# An antibody Fv against Immunity protein 7

The binder covers a surface of β-strands and adjoining loops on Immunity protein 7 of a polymorphic toxin system from Oryzihumus leptocrescens, along with the protein's C-terminal tail. Acidic side chains mix here with hydrophobic and aromatic ones.

Target sequence: MPAGGHPDPTAYRAVEGRLRAATDRGAVLDDPSDTELLGLLEDIDAGEGSCLIVERLDDRSGQTYVQVLRTEADPGWEVEHRAGSPERHFHTVVGDIESAHHLVAGWALDRPDWLGSVPWTRVEFNP

Starting Fv: VH: EVKLVESGPELKKPGETVKISCKASGFYFGMVFVNWVKQAPGKGLKWMGWIKAATGILTYADDFKGRFAFSLETSASTAYLQINNLKNEDTATYFCARALRIDSALDYWGQGTTLTVSS VL: DIVMTQAPATLSVTPGDRVSLSCRASQSVGNALYWYQQKSHESPRLLLKYISFLQSGIPSRFSGSGSGSDFTLTINSVEPEDVGMYYCQNVSSTTMTFGGGTKLEIK

The two are predicted to dock like this:
């Protein structure tokens, strides 16, 4: 944070809907903080699971989420996000936990710069 | 380590019922969709449908509506495939496989349960 | 309904060959197309997601390409361990459709 100021409130939307973060090792956190999301990714990086999904629960269809998968392939982190329907599903890969965390936390906390920070491939599903 | 362990081989007669189990370990069972896939001897893979582990909501592929039933025992992290009124054409290996989301790839598979139905 | 047709049904090759396995959809489909390998007496293993995205633990000699209704799995230099069945799969929220498979064998 810059000295003598505070973050512009309009740069960070208040989180209005409920979020649920879950890992494949059974951690479940509602409305996770930035730090809690990093902690889940750190557990995965240390070998405690391989997948984190964060879902917006106000979308009852379950079609609004971000998914992170730790892989042994290089690069080591797959990130996917879906914005309400299969037509808006995107996939990328990043090489480190900092990048994965940036994307997940940016998505979860509705930050302005995560979406443009990496190249996304749109996934097209058969209708 | 992610594992899906299926029950052992079955030998049955036509008209009988079989229940195949798929026990998950190494991951949170409530996070996934369990898919069932049939492979008849010498044949390819045929998707049978899925069941959502958290809720029990399910879908059957068209060819598997009727005699086939998916179910869960969530306290045991186990999914079941039941086949009623067995027919000779049910002779196959049955795989369970996990998908993290409804339309994602099948990233981990059970070892398969061989079912033989013969008179 | 979409039909996924794989050709050839059997492909006999010499180690070191570059081989291509065809997967054709009966109509144009998106890019949610997956490839699986099934070795003899084993369960299938996921090779590629989204046409070309190589999965963890899969050798770099495997690659995927294609769009629309025509897709290809390529093995740049076949090794004896690659013997087995190869399946493509198209996915939607309501159906998963496998191709009929291609058997890869060594001459």
């Amino acid at each position: 944070m810059p000295a003598g100021g505070h973050p512009d409130p309009t740069a960070y939307r208040a989180v209005e809907g409920r979020l649920r973060a879950a890992t494949d090792r059974g951690a479940v956190l509602d409305d996770p903080s930035d730090t809690e999301l990093l902690g889940l990714l750190e557990d995965i990086d240390a070998g405690e699971g391989s997948c984190l999904i964060v879902e917006r629960l106000d979308d009852r269809s379950g079609q609004t989420y971000v998914q992170v998968l730790r892989t042994e392939a290089d690069p080591g982190w797959e990130v996917e996000h879906r914005a309400g329907s299969p037509e808006r599903h995107f996939h990328t890969v990043v090489g480190d936990i900092e990048s994965a965390h940036h994307l997940v936390a940016g998505w979860a906390l509705d930050r302005p710069d995560w979406l443009g920070s990496v190249p996304w491939t749109r996934v097209e599903f058969n209708p | 380590e992610v594992k899906l362990v299926e029950s052992g081989p079955e030998l049955k007669k036509p008209g009988e019922t079989v229940k195949i189990s798929c026990k998950a370990s190494g991951f949170y069972f409530g996070m996934v969709f369990v898919n069932w896939v049939k492979q008849a001897p010498g044949k390819g893979l045929k998707w049978m449908g899925w069941i959502k582990a958290a809720t029990g909501i399910l879908t059957y592929a068209d060819d598997f509506k009727g005699r086939f039933a998916f179910s869960l025992e969530t306290s045991a992290s186990t999914a079941y495939l039941q086949i009623n009124n067995l027919k000779n054409e049910d002779t196959a290996t049955y795989f369970c496989a996990r998908a993290l989301r409804i339309d994602s790839a099948l990233d981990y598979w059970g070892q398969g349960t061989t079912l033989t139905v013969s008179s | 309904d979409i039909v996924m047709t794989q050709a050839p049904a059997t492909l006999s090759v010499t180690p070191g060959d570059r081989v291509s396995l065809s997967c054709r959809a009966s109509q144009s489909v998106g890019n949610a197309l997956y490839w699986y390998q099934q070795k003899s007496h084993e369960s299938p293993r996921l090779l590629l997601k989204y046409i070309s995205f190589l999965q963890s633990g899969i050798p770099s000699r495997f690659s995927g390409s294609g769009s629309g209704s025509d897709f290809t799995l390529t093995i740049n230099s076949v090794e004896p361990e690659d013997v087995g069945m190869y399946y493509c799969q198209n996915v939607s929220s309501t159906t998963m459709t496998f191709g009929g498979g291609t058997k890869l064998e060594i001459k």

None of these binders has been made or assayed, so all structures and outcomes are computed. Binder residues are labelled VH or VL and numbered sequentially along each chain, without an antibody numbering scheme; residues with no chain label belong to the target. Each mutant is built from and compared with the incumbent, the best design so far.

## The edge of CDR-L2 and the CDR-H3 loop

What does VL S56Q do in CDR-L2?

Prediction: VL S56Q leaves predicted affinity about the same. The serine hydrogen-bonds to the backbone of target E72, whereas glutamine rests against T71 and E72; VH M31 also loses touch with C51. The exchange seems roughly even, and the starting design remains the incumbent.

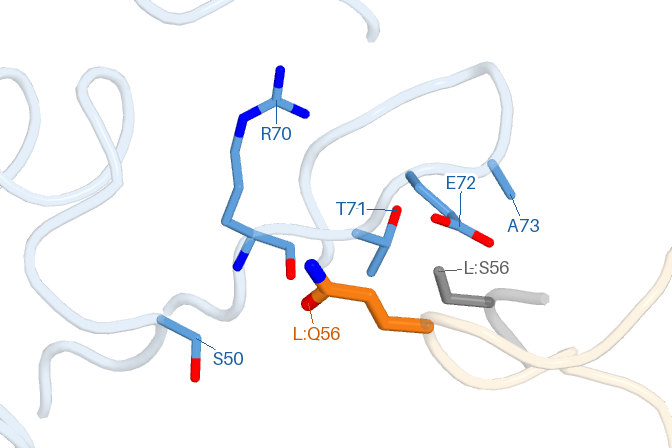
VL S56Q near target T71, E72 and A73, with the old side chain gray, the new one orange and target residues blue. Throughout, dashed lines are the polar contacts of just the one model drawn; the description keeps to bonds found in a majority of the models.

How does VH L100M/R101G fare together with VL Q55L?

Prediction: Predicted affinity decreases, and the mutant is dropped. VH R101 lies against Y65 and hydrogen-bonds to the G62 backbone, while glycine only grazes I53 and Y65. VH M100 adds I53 to its C51 contact, and VL L55 reaches L69. The pose shifts, bringing a salt bridge from VH K52 to E55 but breaking the backbone bond between VL A32 and E124. The losses apparently outweigh the gains, though no single replacement can be blamed.

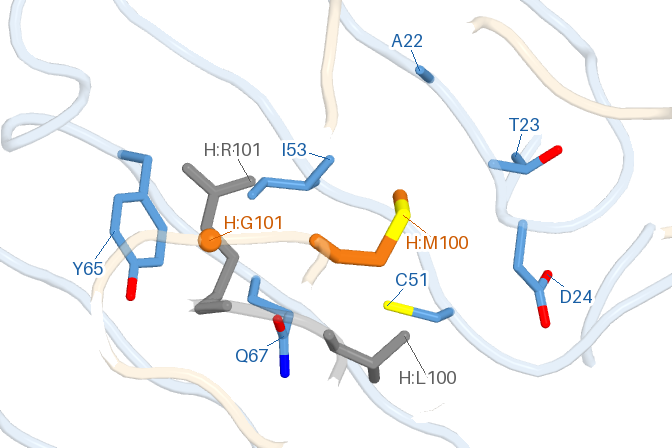
VH L100M/R101G with target C51, I53, Y65 and Q67.

## The target's tail and neighbouring strands

What follows from VL N31T/F53K, spanning CDR-L1 and CDR-L2?

Prediction: The pair decreases predicted affinity, so the incumbent stays. VL T31 keeps the asparagine's hydrogen bonds to the E124 backbone but gives up the R122 bond and the packing against V123 and E124. VL K53 retains E78 while losing the phenylalanine's contacts with H91 and V93. Contacts with D24, C51 and E72 also lapse elsewhere, so the cost may be spread across the interface.

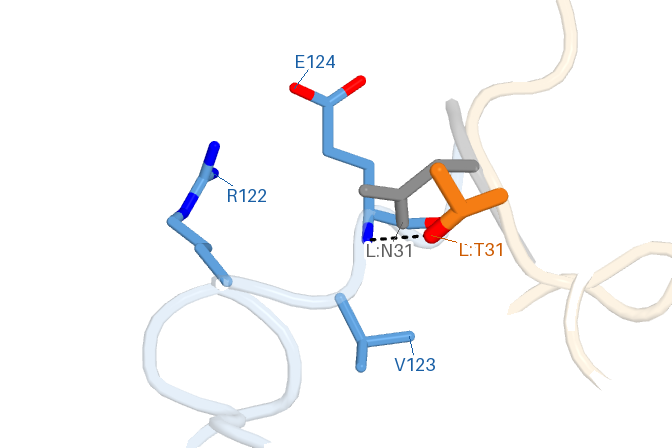
VL N31T beside target R122, V123 and E124.

What happens when VH L100F accompanies VL G30P?

Prediction: Predicted affinity is essentially unchanged, and neither replacement is kept. VH F100 touches D24 as well as the leucine's partner, C51. In CDR-L1, proline settles against E124, F125 and N126, a stretch that glycine hardly reaches. VL V91 gains F125, and VL N31 loses its E124 packing. The contacts do not explain why the added packing brings no benefit.

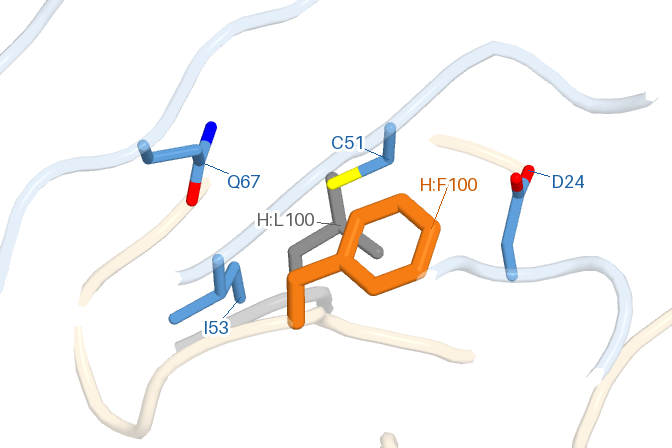
VH L100F among target D24, C51, I53 and Q67.

## CDR-H1 and the start of CDR-L2

How does the interface respond to VH Y28R with VL G30R?

Prediction: With these arginines, predicted affinity decreases and the incumbent stands. VH Y28 lies across D24, G26 and V28 and pairs its backbone with that of D24; arginine merely brushes this loop. VL R30 gains contact with E124, while VH M31 loses C51. A flat ring plausibly covers the surface around G26 better than a flexible, charged chain does.

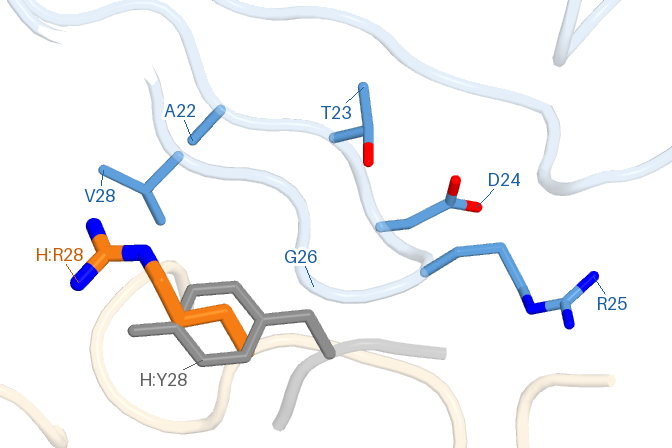
VH Y28R beside target D24, G26 and V28.

What if VH Y28R is paired with VL Y50V instead?

Prediction: Predicted affinity decreases sharply, and the mutant is set aside. VH R28 keeps the D24 backbone bond this time but again lacks the tyrosine's packing. In CDR-L2, VL Y50 hydrogen-bonds to E80 and fits against E80, H91 and V123, whereas the short, nonpolar valine reaches only V123. Since the previous mutant shares VH Y28R, the steeper fall suggests a substantial role for VL Y50.

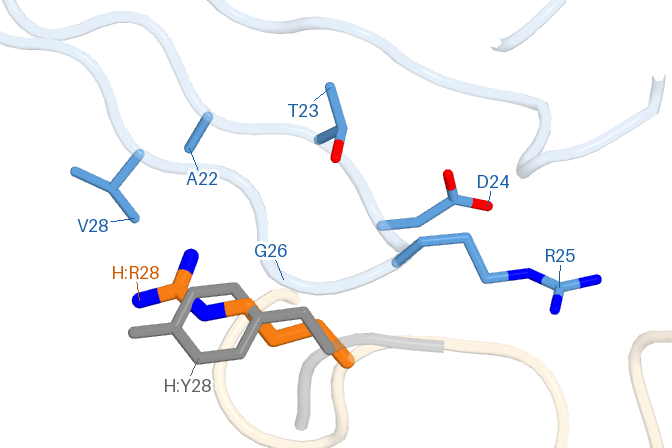
VH Y28R with target T23, D24, R25, G26 and V28.

What is the effect of VH Y28W with VL Y50N/Q55L?

Prediction: A large decrease in predicted affinity leaves the incumbent in place. The mutant cannot be placed reliably on the target, so its contacts are unknown. It replaces the tyrosines that meet D24 and E80, plus a glutamine that only skims E78. Losing the tyrosines is a likely cause, but tryptophan's own effect cannot be separated out.

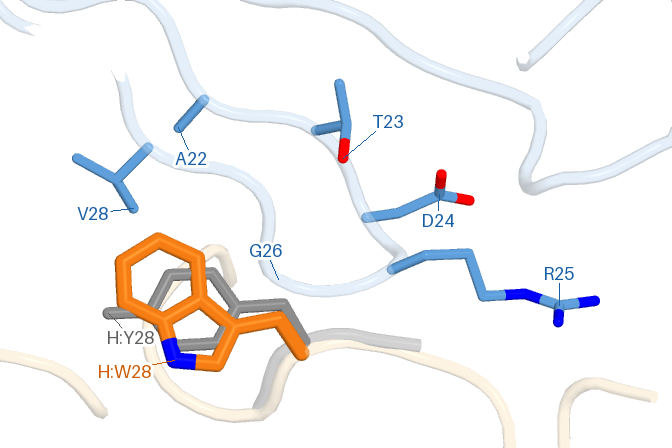
VH Y28W shown with target D24, G26 and V28.

## The heavy-chain loops around D24, I53 and Y65

Where does VH F27P/R101H lead?

Prediction: It decreases predicted affinity and is not retained. In CDR-H1, proline gives up the phenylalanine's contact with D24 and scarcely meets R25. VH H101 still leans on Y65 but lacks arginine's bond to the G62 backbone. A new salt bridge from VH R98 to D24 and a contact between VH L100 and Q67 apparently fail to compensate.

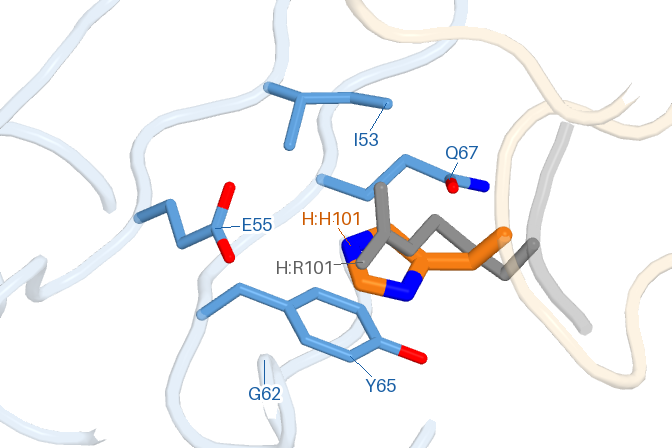
VH R101H among target E55, G62, Y65 and Q67.

What does VH M31I do on its own?

Prediction: Predicted affinity increases, and VH M31I enters the incumbent. This CDR-H1 isoleucine keeps methionine's contacts with T23, D24 and I53 while releasing C51. Elsewhere, VH R101 gains a salt bridge to E55. The stiffer, β-branched side chain may fit this patch with less loss of freedom, and the new bridge may contribute indirectly.

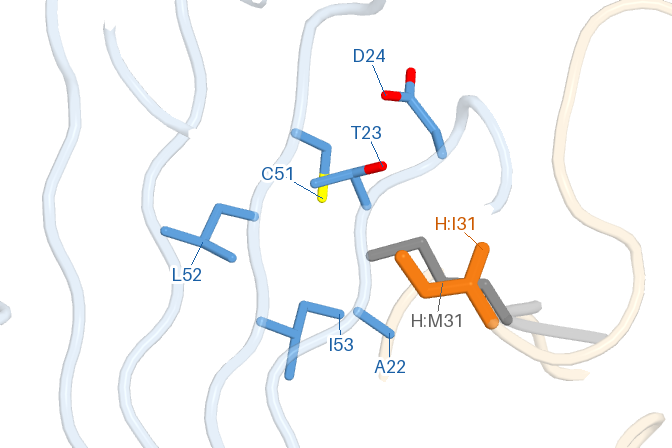
VH M31I against target T23, D24, C51 and I53.

How does VH K52R fare with VL S93T?

Prediction: Together they increase predicted affinity, and both are carried forward. Neither original residue contacts the target consistently. In CDR-H2, VH R52 forms a salt bridge with E55, probably helped by arginine's reach and broad charged group. In CDR-L3, VL T93, larger by a methyl group, touches P86. Either or both could account for the gain.

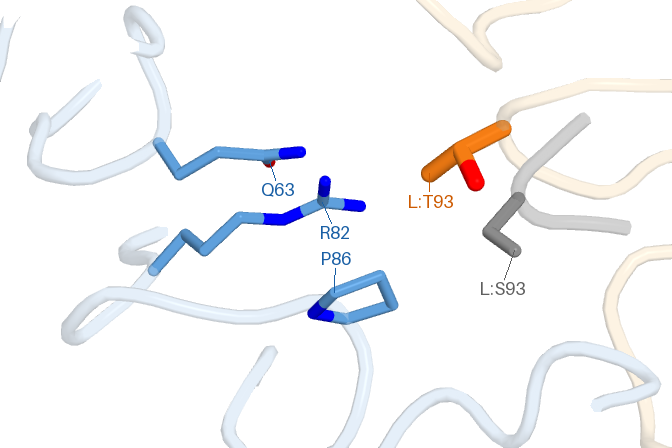
VL S93T near target Q63, R82 and P86.

## The light chain over E80, H91 and the tail

What comes of VL Y34H/Y50V/S92D, a replacement in each light-chain CDR?

Prediction: Predicted affinity decreases steeply, and the incumbent is unchanged. VL V50 has no stable contact in place of the tyrosine's hold on E80, H91 and V123. VL H34 loses a faint contact with F125, VL D92 sits closer against N126 than serine does, and the bond from VL S56 to E72 disappears. The missing VL Y50 is the leading suspect, although it again changes alongside other residues.

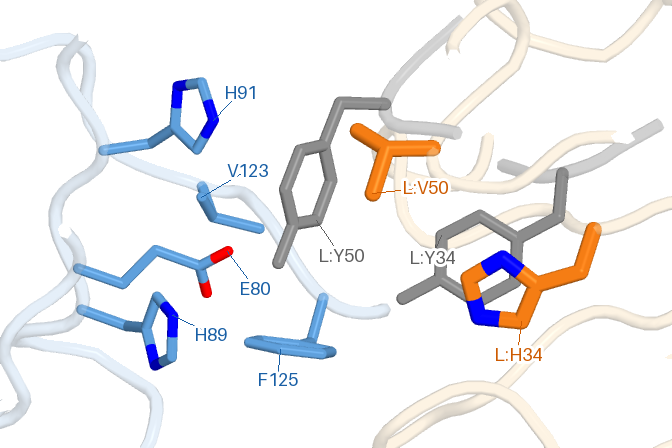
VL Y34H/Y50V with target E80, H91, V123 and F125.

What does VL Y50G do alone?

Prediction: This replacement greatly decreases predicted affinity and is discarded. No dependable binding pose emerges, but the effect can now be assigned to one position. Glycine offers neither a hydroxyl for E80 nor a ring for H91 and V123, which suggests that the tyrosine anchors the Fv where the target's strands meet its tail.

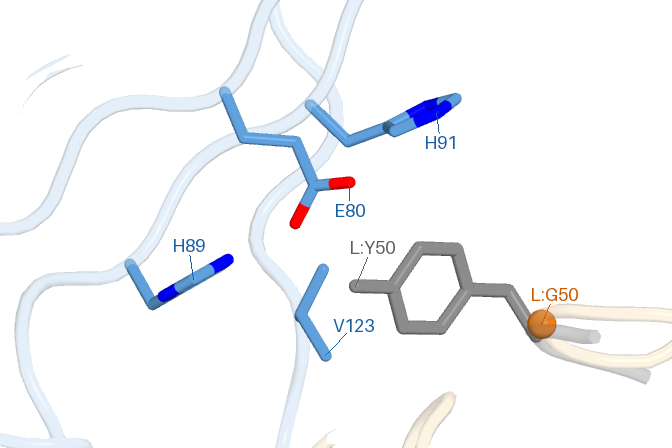
VL Y50G laid onto the incumbent's pose, with target E80, H89, H91 and V123.

## CDR-H3 and the flanking light-chain loops

What results from VH R101Q with VL N31H/F53L?

Prediction: Predicted affinity increases, making this mutant the incumbent. VH Q101 stays against Y65 and trades arginine's I53 contact and E55 salt bridge for a hydrogen bond to Q67; VH R52 still pairs with E55. VL H31 loses the R122 bond but preserves the E124 backbone bonds and the packing against V123 and E124. VL L53 keeps only E78. Elsewhere, D24 gains contact with VH I31 and loses VH F27, and VL K49 lets go of E80.

VL N31T/F53K also gives up contacts with R122, H91 and V93, so those losses alone seem not to decide the outcome. The preserved tail packing and the Q67 bond are plausible contributors here, but neither is isolated.

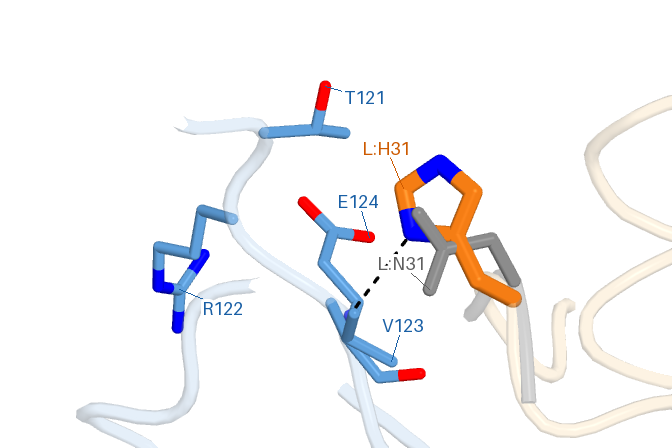
VL N31H beside target R122, V123 and E124.

How does VH Q101D behave with VL G30A/S56G?

Prediction: There is a large decrease in predicted affinity, so the incumbent holds. The mutant's pose is too uncertain to read contacts from. In the incumbent, VH Q101 engages Y65 and Q67, VL S56 bonds to the E72 backbone, and VL G30 grazes E124. Aspartate might be too short for Q67 or be repelled by E55, but the light-chain replacements could share responsibility.

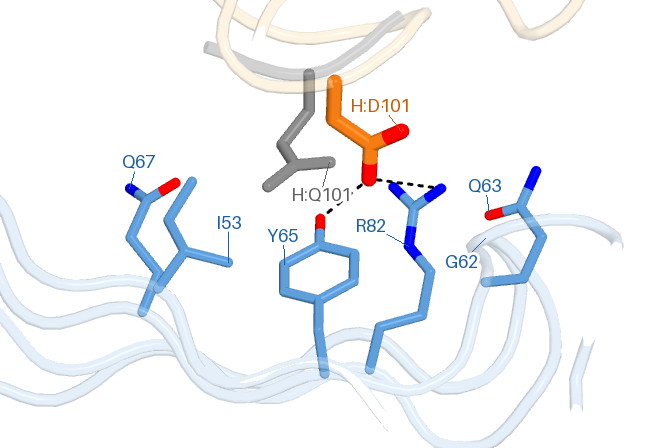
VH Q101D with target I53, Y65, Q67 and R82.

## The whole interface

The best design carries VH M31I/K52R/R101Q and VL N31H/F53L/S93T. Its predicted affinity is far above that of the starting Fv, and its interface is modelled with confidence.

Final Fv: VH: EVKLVESGPELKKPGETVKISCKASGFYFGIVFVNWVKQAPGKGLKWMGWIRAATGILTYADDFKGRFAFSLETSASTAYLQINNLKNEDTATYFCARALQIDSALDYWGQGTTLTVSS VL: DIVMTQAPATLSVTPGDRVSLSCRASQSVGHALYWYQQKSHESPRLLLKYISLLQSGIPSRFSGSGSGSDFTLTINSVEPEDVGMYYCQNVSTTTMTFGGGTKLEIK

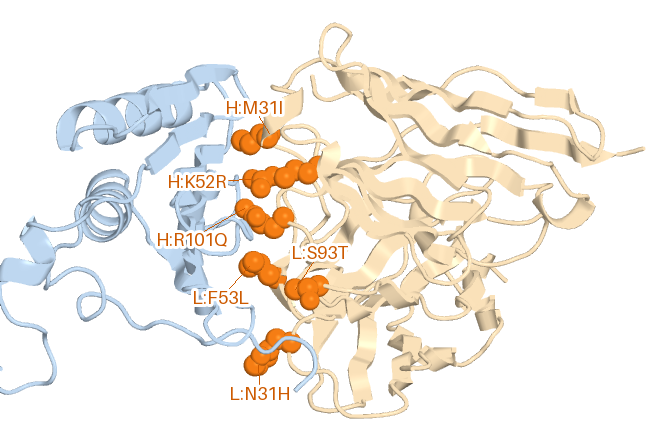
The final complex, with the target pale blue, the binder pale orange and side chains that differ from the start as orange spheres.

The predictions most clearly favor tyrosine at VL 50, bonding to E80 and lying against H91 and V123. With less direct evidence, they favor tyrosine at VH 28 over the D24 loop. A branched hydrophobic residue suits VH 31 beside I53. In combination, they also favor arginine at VH 52 for E55, threonine at VL 93 for P86, neutral glutamine at VH 101 for Y65 and Q67, histidine at VL 31 along the tail, and leucine at VL 53.

The modelled interface also rests on backbone pairing of VL H31 and VL A32 with E124, a hydrogen bond from VL N90 to N126, and salt bridges from VH D103 to R82 and VL K49 to E78.

The changes to avoid are smaller side chains at VL 50 and, judging only from combined replacements, arginine at VH 28 and glycine, histidine or aspartate at VH 101. Extra bulk at VL 56, or at VH 100 and VL 30 together, adds packing without a predicted gain in affinity.